# Fitting a minibinder to the response regulator Rcp1

How do you cover a greasy patch of protein without stranding the polar groups in and around it? This site on the bacterial response regulator Rcp1 mixes aromatic and aliphatic side chains with charges and hydrogen-bonding groups, which need new partners when a binder displaces their water.

The target sequence: MNSRPLRILLADDNTAHAKLVMRIFADHRLTNTVEHVTDGEATLDYLLHRCEFRNAPDYPLPDAVLLDLNLPKIDGLNVLKSIRETDRLRRLPVIILSTSNATTDVTRAYELGANSYLVKPTDFEQFSQMINDLGDFWLHWNRSPWATP

The starting design, a three-helix minibinder of 73 residues: DDDDEELSEEELKEIAEIALKYGEKYGDDIFELMTAIFTALVSYKYVKDKEIRKLIAKQLRNALKTLKEKLKQ

Co-folded model of the target and the binder:
Amino acid sequence: MNSRPLRILLADDNTAHAKLVMRIFADHRLTNTVEHVTDGEATLDYLLHRCEFRNAPDYPLPDAVLLDLNLPKIDGLNVLKSIRETDRLRRLPVIILSTSNATTDVTRAYELGANSYLVKPTDFEQFSQMINDLGDFWLHWNRSPWATP
Amino acid sequence: DDDDEELSEEELKEIAEIALKYGEKYGDDIFELMTAIFTALVSYKYVKDKEIRKLIAKQLRNALKTLKEKLKQ
Repeated sequence: MNSRPLRILLADDNTAHAKLVMRIFADHRLTNTVEHVTDGEATLDYLLHRCEFRNAPDYPLPDAVLLDLNLPKIDGLNVLKSIRETDRLRRLPVIILSTSNATTDVTRAYELGANSYLVKPTDFEQFSQMINDLGDFWLHWNRSPWATP
Repeated sequence: DDDDEELSEEELKEIAEIALKYGEKYGDDIFELMTAIFTALVSYKYVKDKEIRKLIAKQLRNALKTLKEKLKQ
């Protein structure tokens, strides 16, 4: 009964934030399967196997998406809307990871079908700890009976 | 009315315990729901804004209700 690594798609154009997330997940031995895209168009191209991601075996669908709202080209709320409008992506967990603490943004994200909304702490120690707690959850999932293939 | 309140420590413990118990039993079938519950618990731990905490609490209570419905015999 062996768990498999979870695949996470990180959609975030902030290089410092993305590097932090990937480093922390590497420490949890999950992150050899973290894929990183930097805009909304690339996010949808990845999930729909379009353009540079067209060779689907090289870019398996993730188990979850960490989605920043402030993405170039297509913003995160419109990416979320497109994900939920696509039948084969309808159940894909989408966790918003955003600097916005506006209640209107949180409300709209949930209305559009976000599974969770994480506000990025301004303090990097707090941000790191929050990401570490996410890594702990997904690492626990990988080692639990319900996470095996 | 209760949906607008923050989560008590007892509610947080109940949500986590139920999610762990039934995650073990139902595995991949409820992965999206378990991910939603646990990531929302993480969010709730770090968010300070009272109104956002209430929105997250409402989502957690709804997710718990959905989980309990899936687990009825």

All structures and binding outcomes here are computed predictions, not measurements. Each round mutates the incumbent, meaning the best binder so far.

## The flanking helices and their neighbours on helix 2

Round 1 tries L20->M in helix 1, where leucine grazes the target's H140 and W146. Checked in silico, it looks like a wash, and leucine stays. Methionine settles against H140, and the binder's I52 picks up the target's T103, but these peripheral contacts seem to add little.

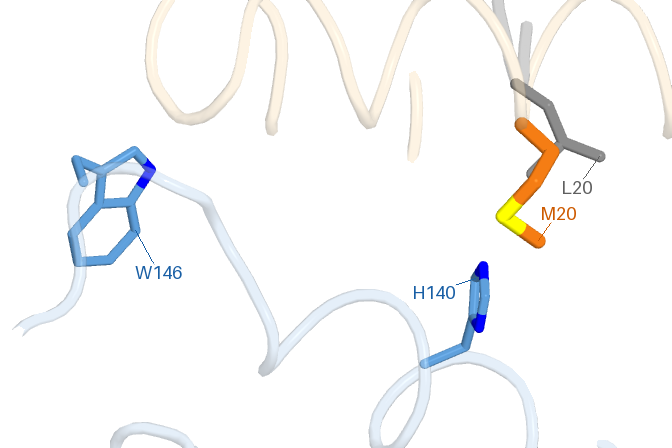
L20->M beside target H140 and W146, with the old side chain in gray, the new one in orange and target residues in blue. The close-ups each come from a single predicted structure, whose polar contacts are dashed; a bond that most other predictions lack is treated as absent in the text.

Round 2 combines E24->V/E32->L/Q59->W. On the target, the original residues meet W146, R91 and P93, and Y110, respectively, with the binder's E32 forming a salt bridge to R91. The trio is expected to weaken the complex greatly and is dropped. No reliable binding pose emerges, so the blame cannot be divided.

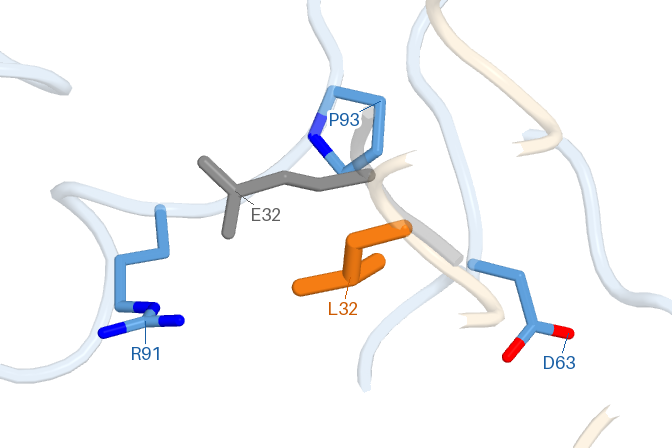
E32->L, one of this round's mutations, with target D63, R91 and P93.

Round 3 makes E51->A in helix 3, where glutamate only brushes the target's T103. Relative to the incumbent, the result is predicted to be an equivalent binder, and it is not kept. Alanine brushes T103 too, suggesting that the longer side chain contributes little.

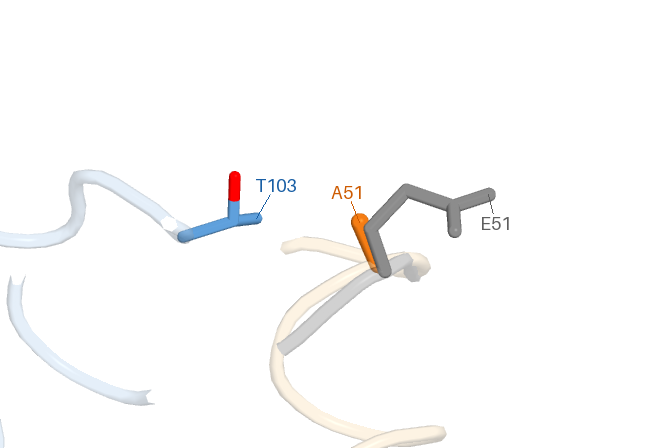
E51->A next to target T103.

Round 4 tests E24->Q/D29->E/Y46->E. The binder's E24 rests on target W146, its D29 skims target R91, and its Y46 lies across target Q129, M130 and D133. Predicted affinity falls sharply, and the set is discarded. With no dependable pose to inspect, the loss of the tyrosine ring is only a suspect.

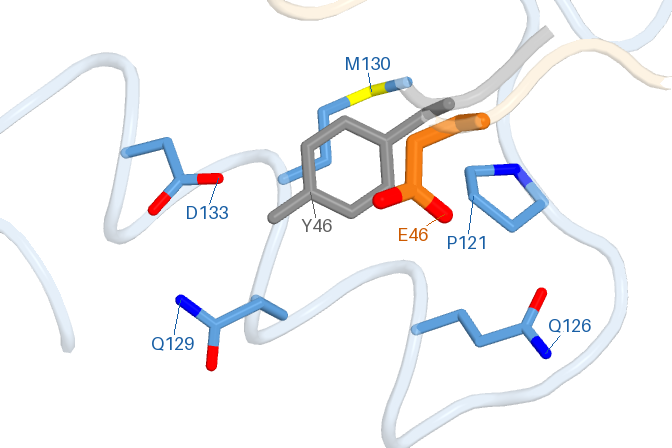
Y46->E, part of this combination, with target Q126, Q129, M130 and D133.

## Along helix 2

Round 5 isolates E32->L, replacing the glutamate that touches the target's P93 and pairs with its R91. In silico, this looks like a downgrade, so glutamate stays. Leucine still reaches both residues but cannot form the salt bridge, and it probably makes a poor neighbour for a charged arginine.

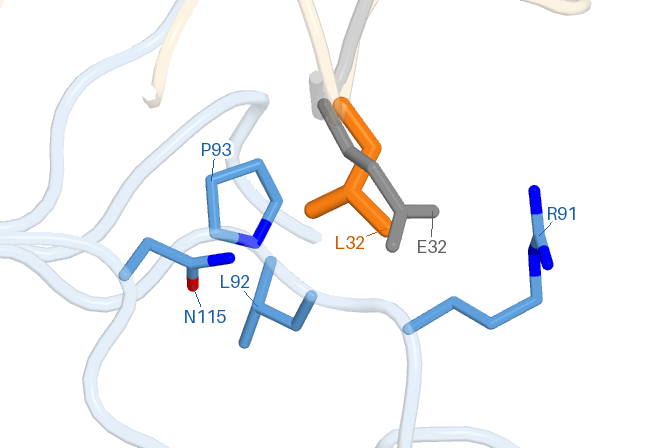
E32->L among target R91, L92, P93 and N115.

Round 6 tries Y46->S. Besides covering the target's Q129, M130 and D133, the tyrosine hydrogen-bonds to D133 and to the backbone of Q129. The mutation is expected to weaken the complex severely and is rejected. No convincing pose remains. Serine keeps a hydroxyl, but presumably lacks the reach and surface of the ring.

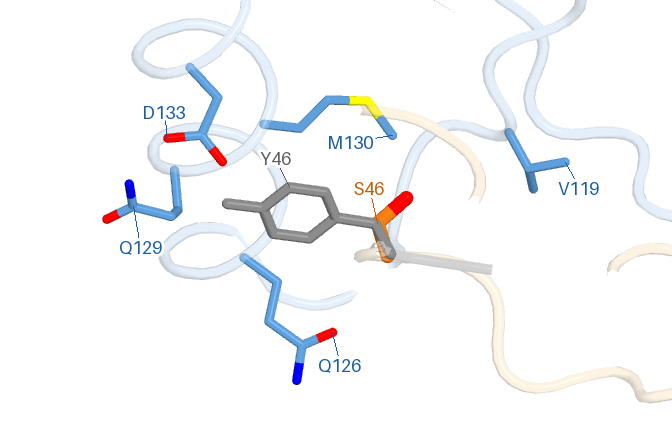
Y46->S with target V119, Q126, Q129, M130 and D133.

Round 7 brings F38->I/Y46->L/E51->S. The binder's F38 leans on target F137, its Y46 spans target Q129, M130 and D133, and its E51 grazes target T103. Against the incumbent, this is modelled as a far poorer binder and set aside. Its pose is unresolved. Losing two aromatic rings may spoil the fit, though no single mutation can be blamed.

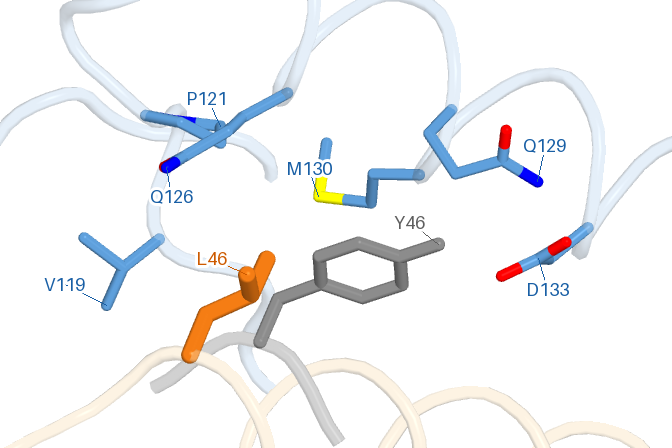
Y46->L, from this combination, with target Q126, Q129, M130 and D133.

Round 8 makes T39->Q. Threonine nestles against the target's I95 and L134 and hydrogen-bonds to its S116. As a result of the swap, computed affinity drops steeply, and threonine stays. The binder can no longer be placed with confidence, plausibly because glutamine is too long for this enclosed spot.

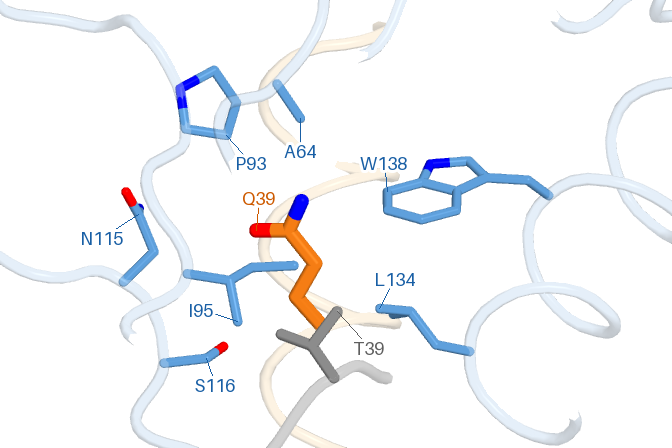
T39->Q amid target residues including I95, S116, L134 and W138.

Round 9 tests L33->E, at a leucine with no lasting target contact. Checked in silico, it looks like an upgrade and becomes the incumbent. Glutamate has no lasting contact either, so direct interactions do not explain the gain. Longer-range attraction to the target's nearby R91 is one possibility.

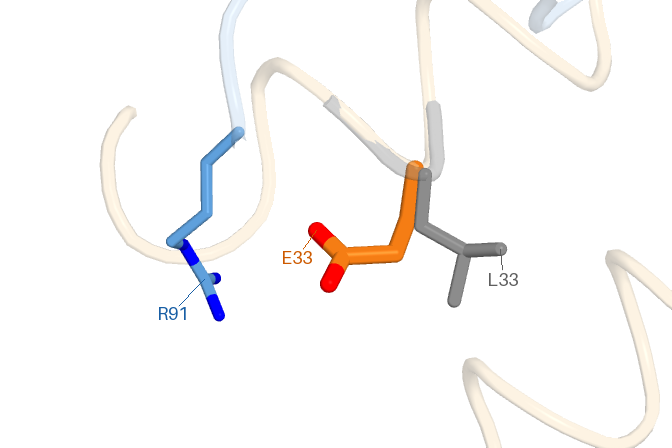
L33->E and target R91.

Round 10 tries T35->V, where threonine now touches the target's P93, I95 and W138. This is expected to leave the complex about as stable as before and is not adopted. Valine keeps those contacts and adds the target's F137. Both side chains are small and branched, so shape may matter more here than the hydroxyl.

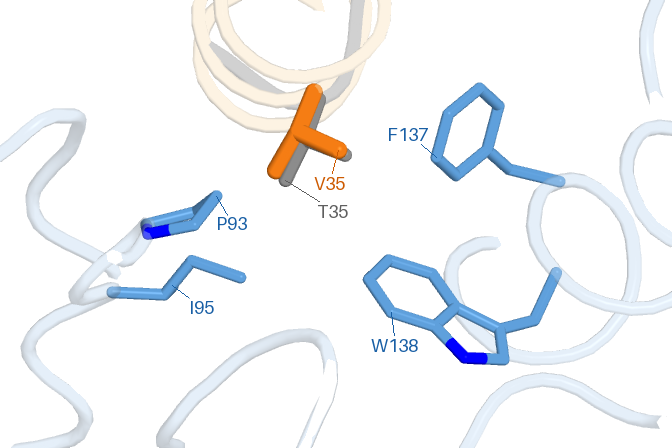
T35->V with target P93, I95, F137 and W138.

## Helix 1 and the target's C-terminal end

Round 11 makes E24->Q, at a glutamate that has no persistent target partner in the incumbent. The variant is predicted to be an equivalent binder, so glutamate stays. Glutamine reaches the target's W146, while the binder's F31 and T35 lose target P93 and I95, respectively, perhaps an even trade.

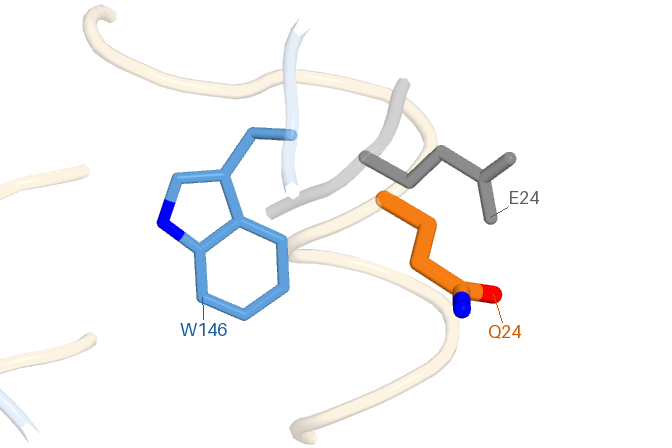
E24->Q near target W146.

Round 12 changes the same unengaged glutamate with E24->F. Predicted affinity decreases, and the mutation is dropped. The ring lies against the target's H140 and W141, but the binder's T35 comes away from target P93. New contacts at the rim may come at the expense of how helix 2 sits.

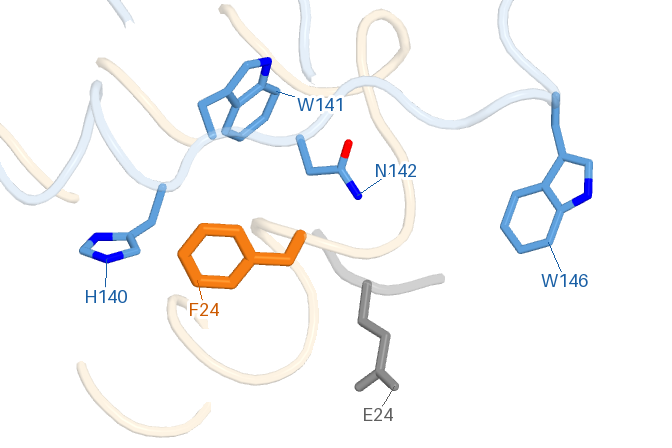
E24->F with target H140, W141, N142 and W146.

Round 13 tries E24->L at that free glutamate. In silico, it looks like a downgrade and is not kept. Leucine finds no stable partner, and the binder's T35 again loses target P93. Since glutamine is tolerated and both hydrophobic single mutations are penalized, this position seems to prefer a polar side chain.

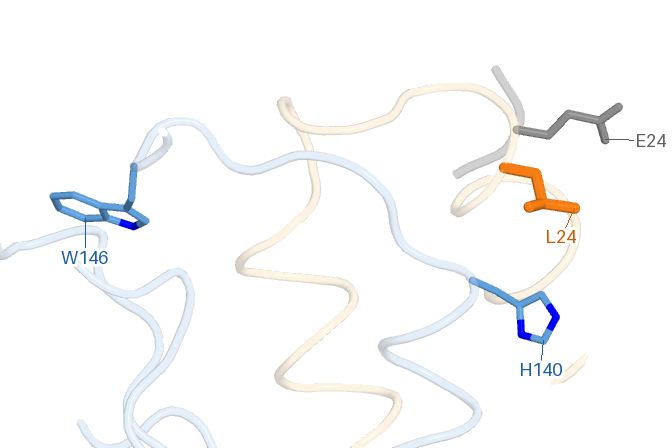
E24->L with target H140 and W146.

## Both ends of helix 2 and the loop beyond

Round 14 combines E32->P/M34->V/I52->V. The binder's E32 touches target P93 and salt-bridges target R91, its M34 rests on target W141, and its I52 meets target N101 and V106. The set is expected to strengthen the complex, and all three mutations enter the incumbent.

Proline keeps both neighbours without the salt bridge, V34 adds the target's F137, and V52 makes only light contact. Elsewhere, the binder's T35 trades target I95 for F137, and its I56 gains target Y110. Proline might steady the start of helix 2, offsetting the lost charge as leucine could not, but the credit belongs to the whole set.

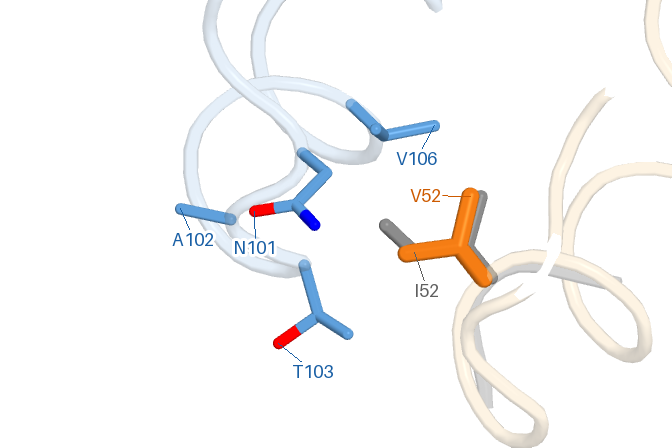
I52->V, one of this round's mutations, with target N101, A102, T103 and V106.

Round 15 makes D49->K in the loop, where aspartate skims the target's N101. Relative to the incumbent, the modelled binder is about equal, so aspartate stays. Lysine lies along N101 and hydrogen-bonds to its backbone, but competition from water and the cost of ordering a flexible side chain may cancel the benefit.

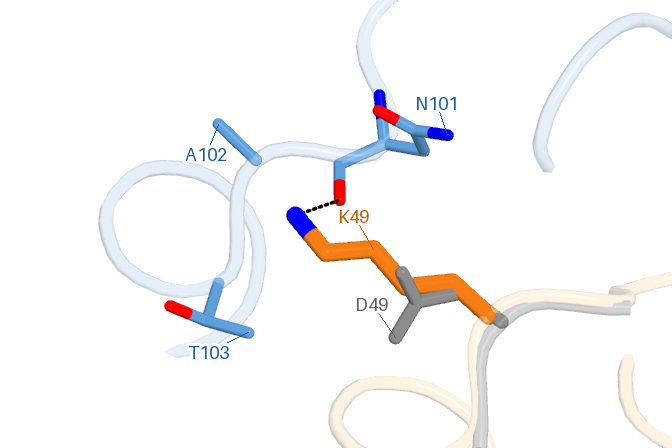
D49->K beside target N101, A102 and T103.

Round 16 tests F31->Y. Phenylalanine sits among the target's L6, D63, P93, W138 and W141. Predicted affinity increases, making this the incumbent. Tyrosine gives up L6 but stays against D63, P93 and W141, and it hydrogen-bonds to W138 and the backbone of D63. The added hydroxyl probably satisfies polar groups that phenylalanine merely covers.

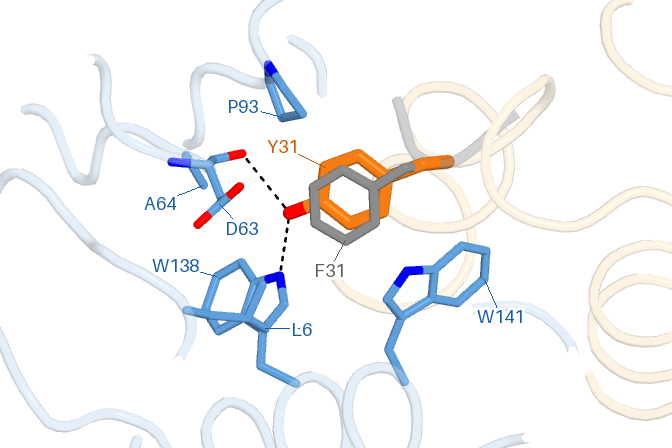
F31->Y among target L6, D63, A64, P93, W138 and W141.

Round 17 tries Y31->L/V34->H/T39->A. This replaces the tyrosine bonded to target D63 and W138, the valine on target F137 and W141, and the threonine bonded to target S116. Checked in silico, it looks like a major downgrade and is rejected.

The pose shifts. Leucine only grazes the target's R91, histidine keeps just W141, alanine keeps just target I95, and the binder's E33 loses a salt bridge it has by now formed with R91. Removing several packing and hydrogen-bonding interactions together probably unseats the helix.

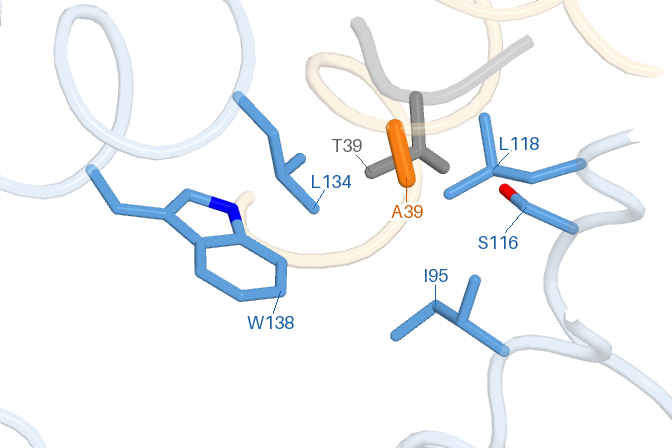
T39->A, part of this combination, with target I95, S116, L118, L134 and W138.

Round 18 makes Y46->K, at the tyrosine now covering the target's Q126, Q129, M130 and D133. The mutation is expected to weaken the complex greatly, so tyrosine stays. Lysine still touches Q129 and M130 and forms a salt bridge with D133, but the hydrogen bond to Q129's backbone disappears. The binder's K45 also loses its own bridge to D133, and its I56 leaves target Y110. The new charge pair seems only to replace an existing one, leaving the ring's loss unpaid.

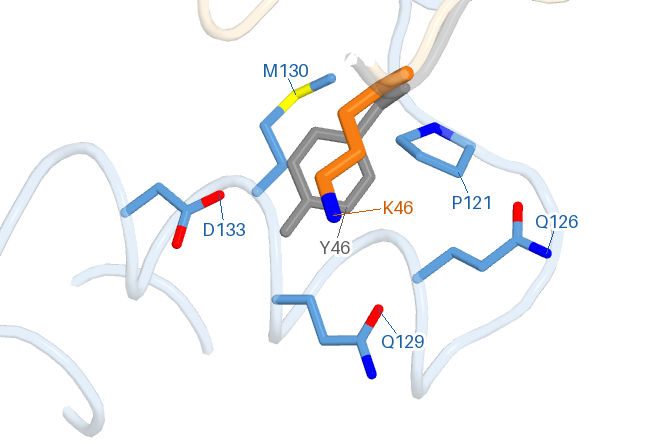
Y46->K with target P121, Q126, Q129, M130 and D133.

## The interface as a whole

The best design is the incumbent from round 16. It carries F31->Y/E32->P/L33->E/M34->V/I52->V and is predicted to bind far better than the start, with a confidently modelled interface.

Its sequence: DDDDEELSEEELKEIAEIALKYGEKYGDDIYPEVTAIFTALVSYKYVKDKEVRKLIAKQLRNALKTLKEKLKQ

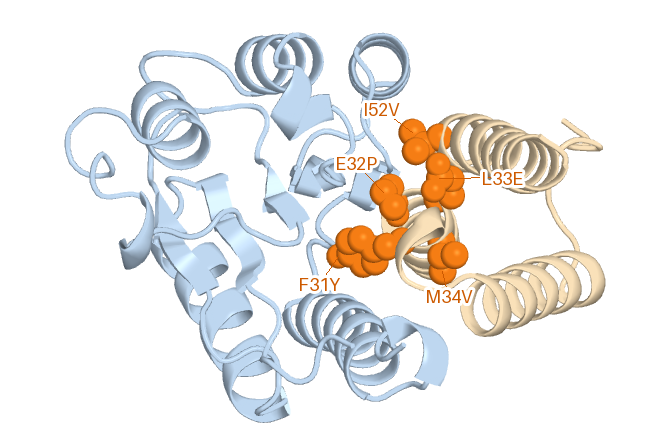
The final complex, with the target in pale blue, the binder in pale orange and side chains that differ from the start as orange spheres.

The predictions favor a binder whose helix 2 combines close packing with well-placed hydroxyls. Binder position 31 does better with tyrosine than phenylalanine, bonding to target D63 and W138. Position 39 suits a compact threonine beside target S116, and position 46 wants tyrosine across target Q129, M130 and D133. Between them, the binder's V34 and F38 cover target F137, and position 35 accepts threonine or valine.

At the edges, the predictions favor glutamate at binder position 33, near target R91, and a polar residue at 24, while P32, V34 and V52 are supported only as a group. They argue against replacing the binder's Y46, putting glutamine at 39, or placing greasy side chains such as leucine at 24 or 32. The single mutations tried at 20, 49 and 51 leave predicted binding about level, even when they add contacts.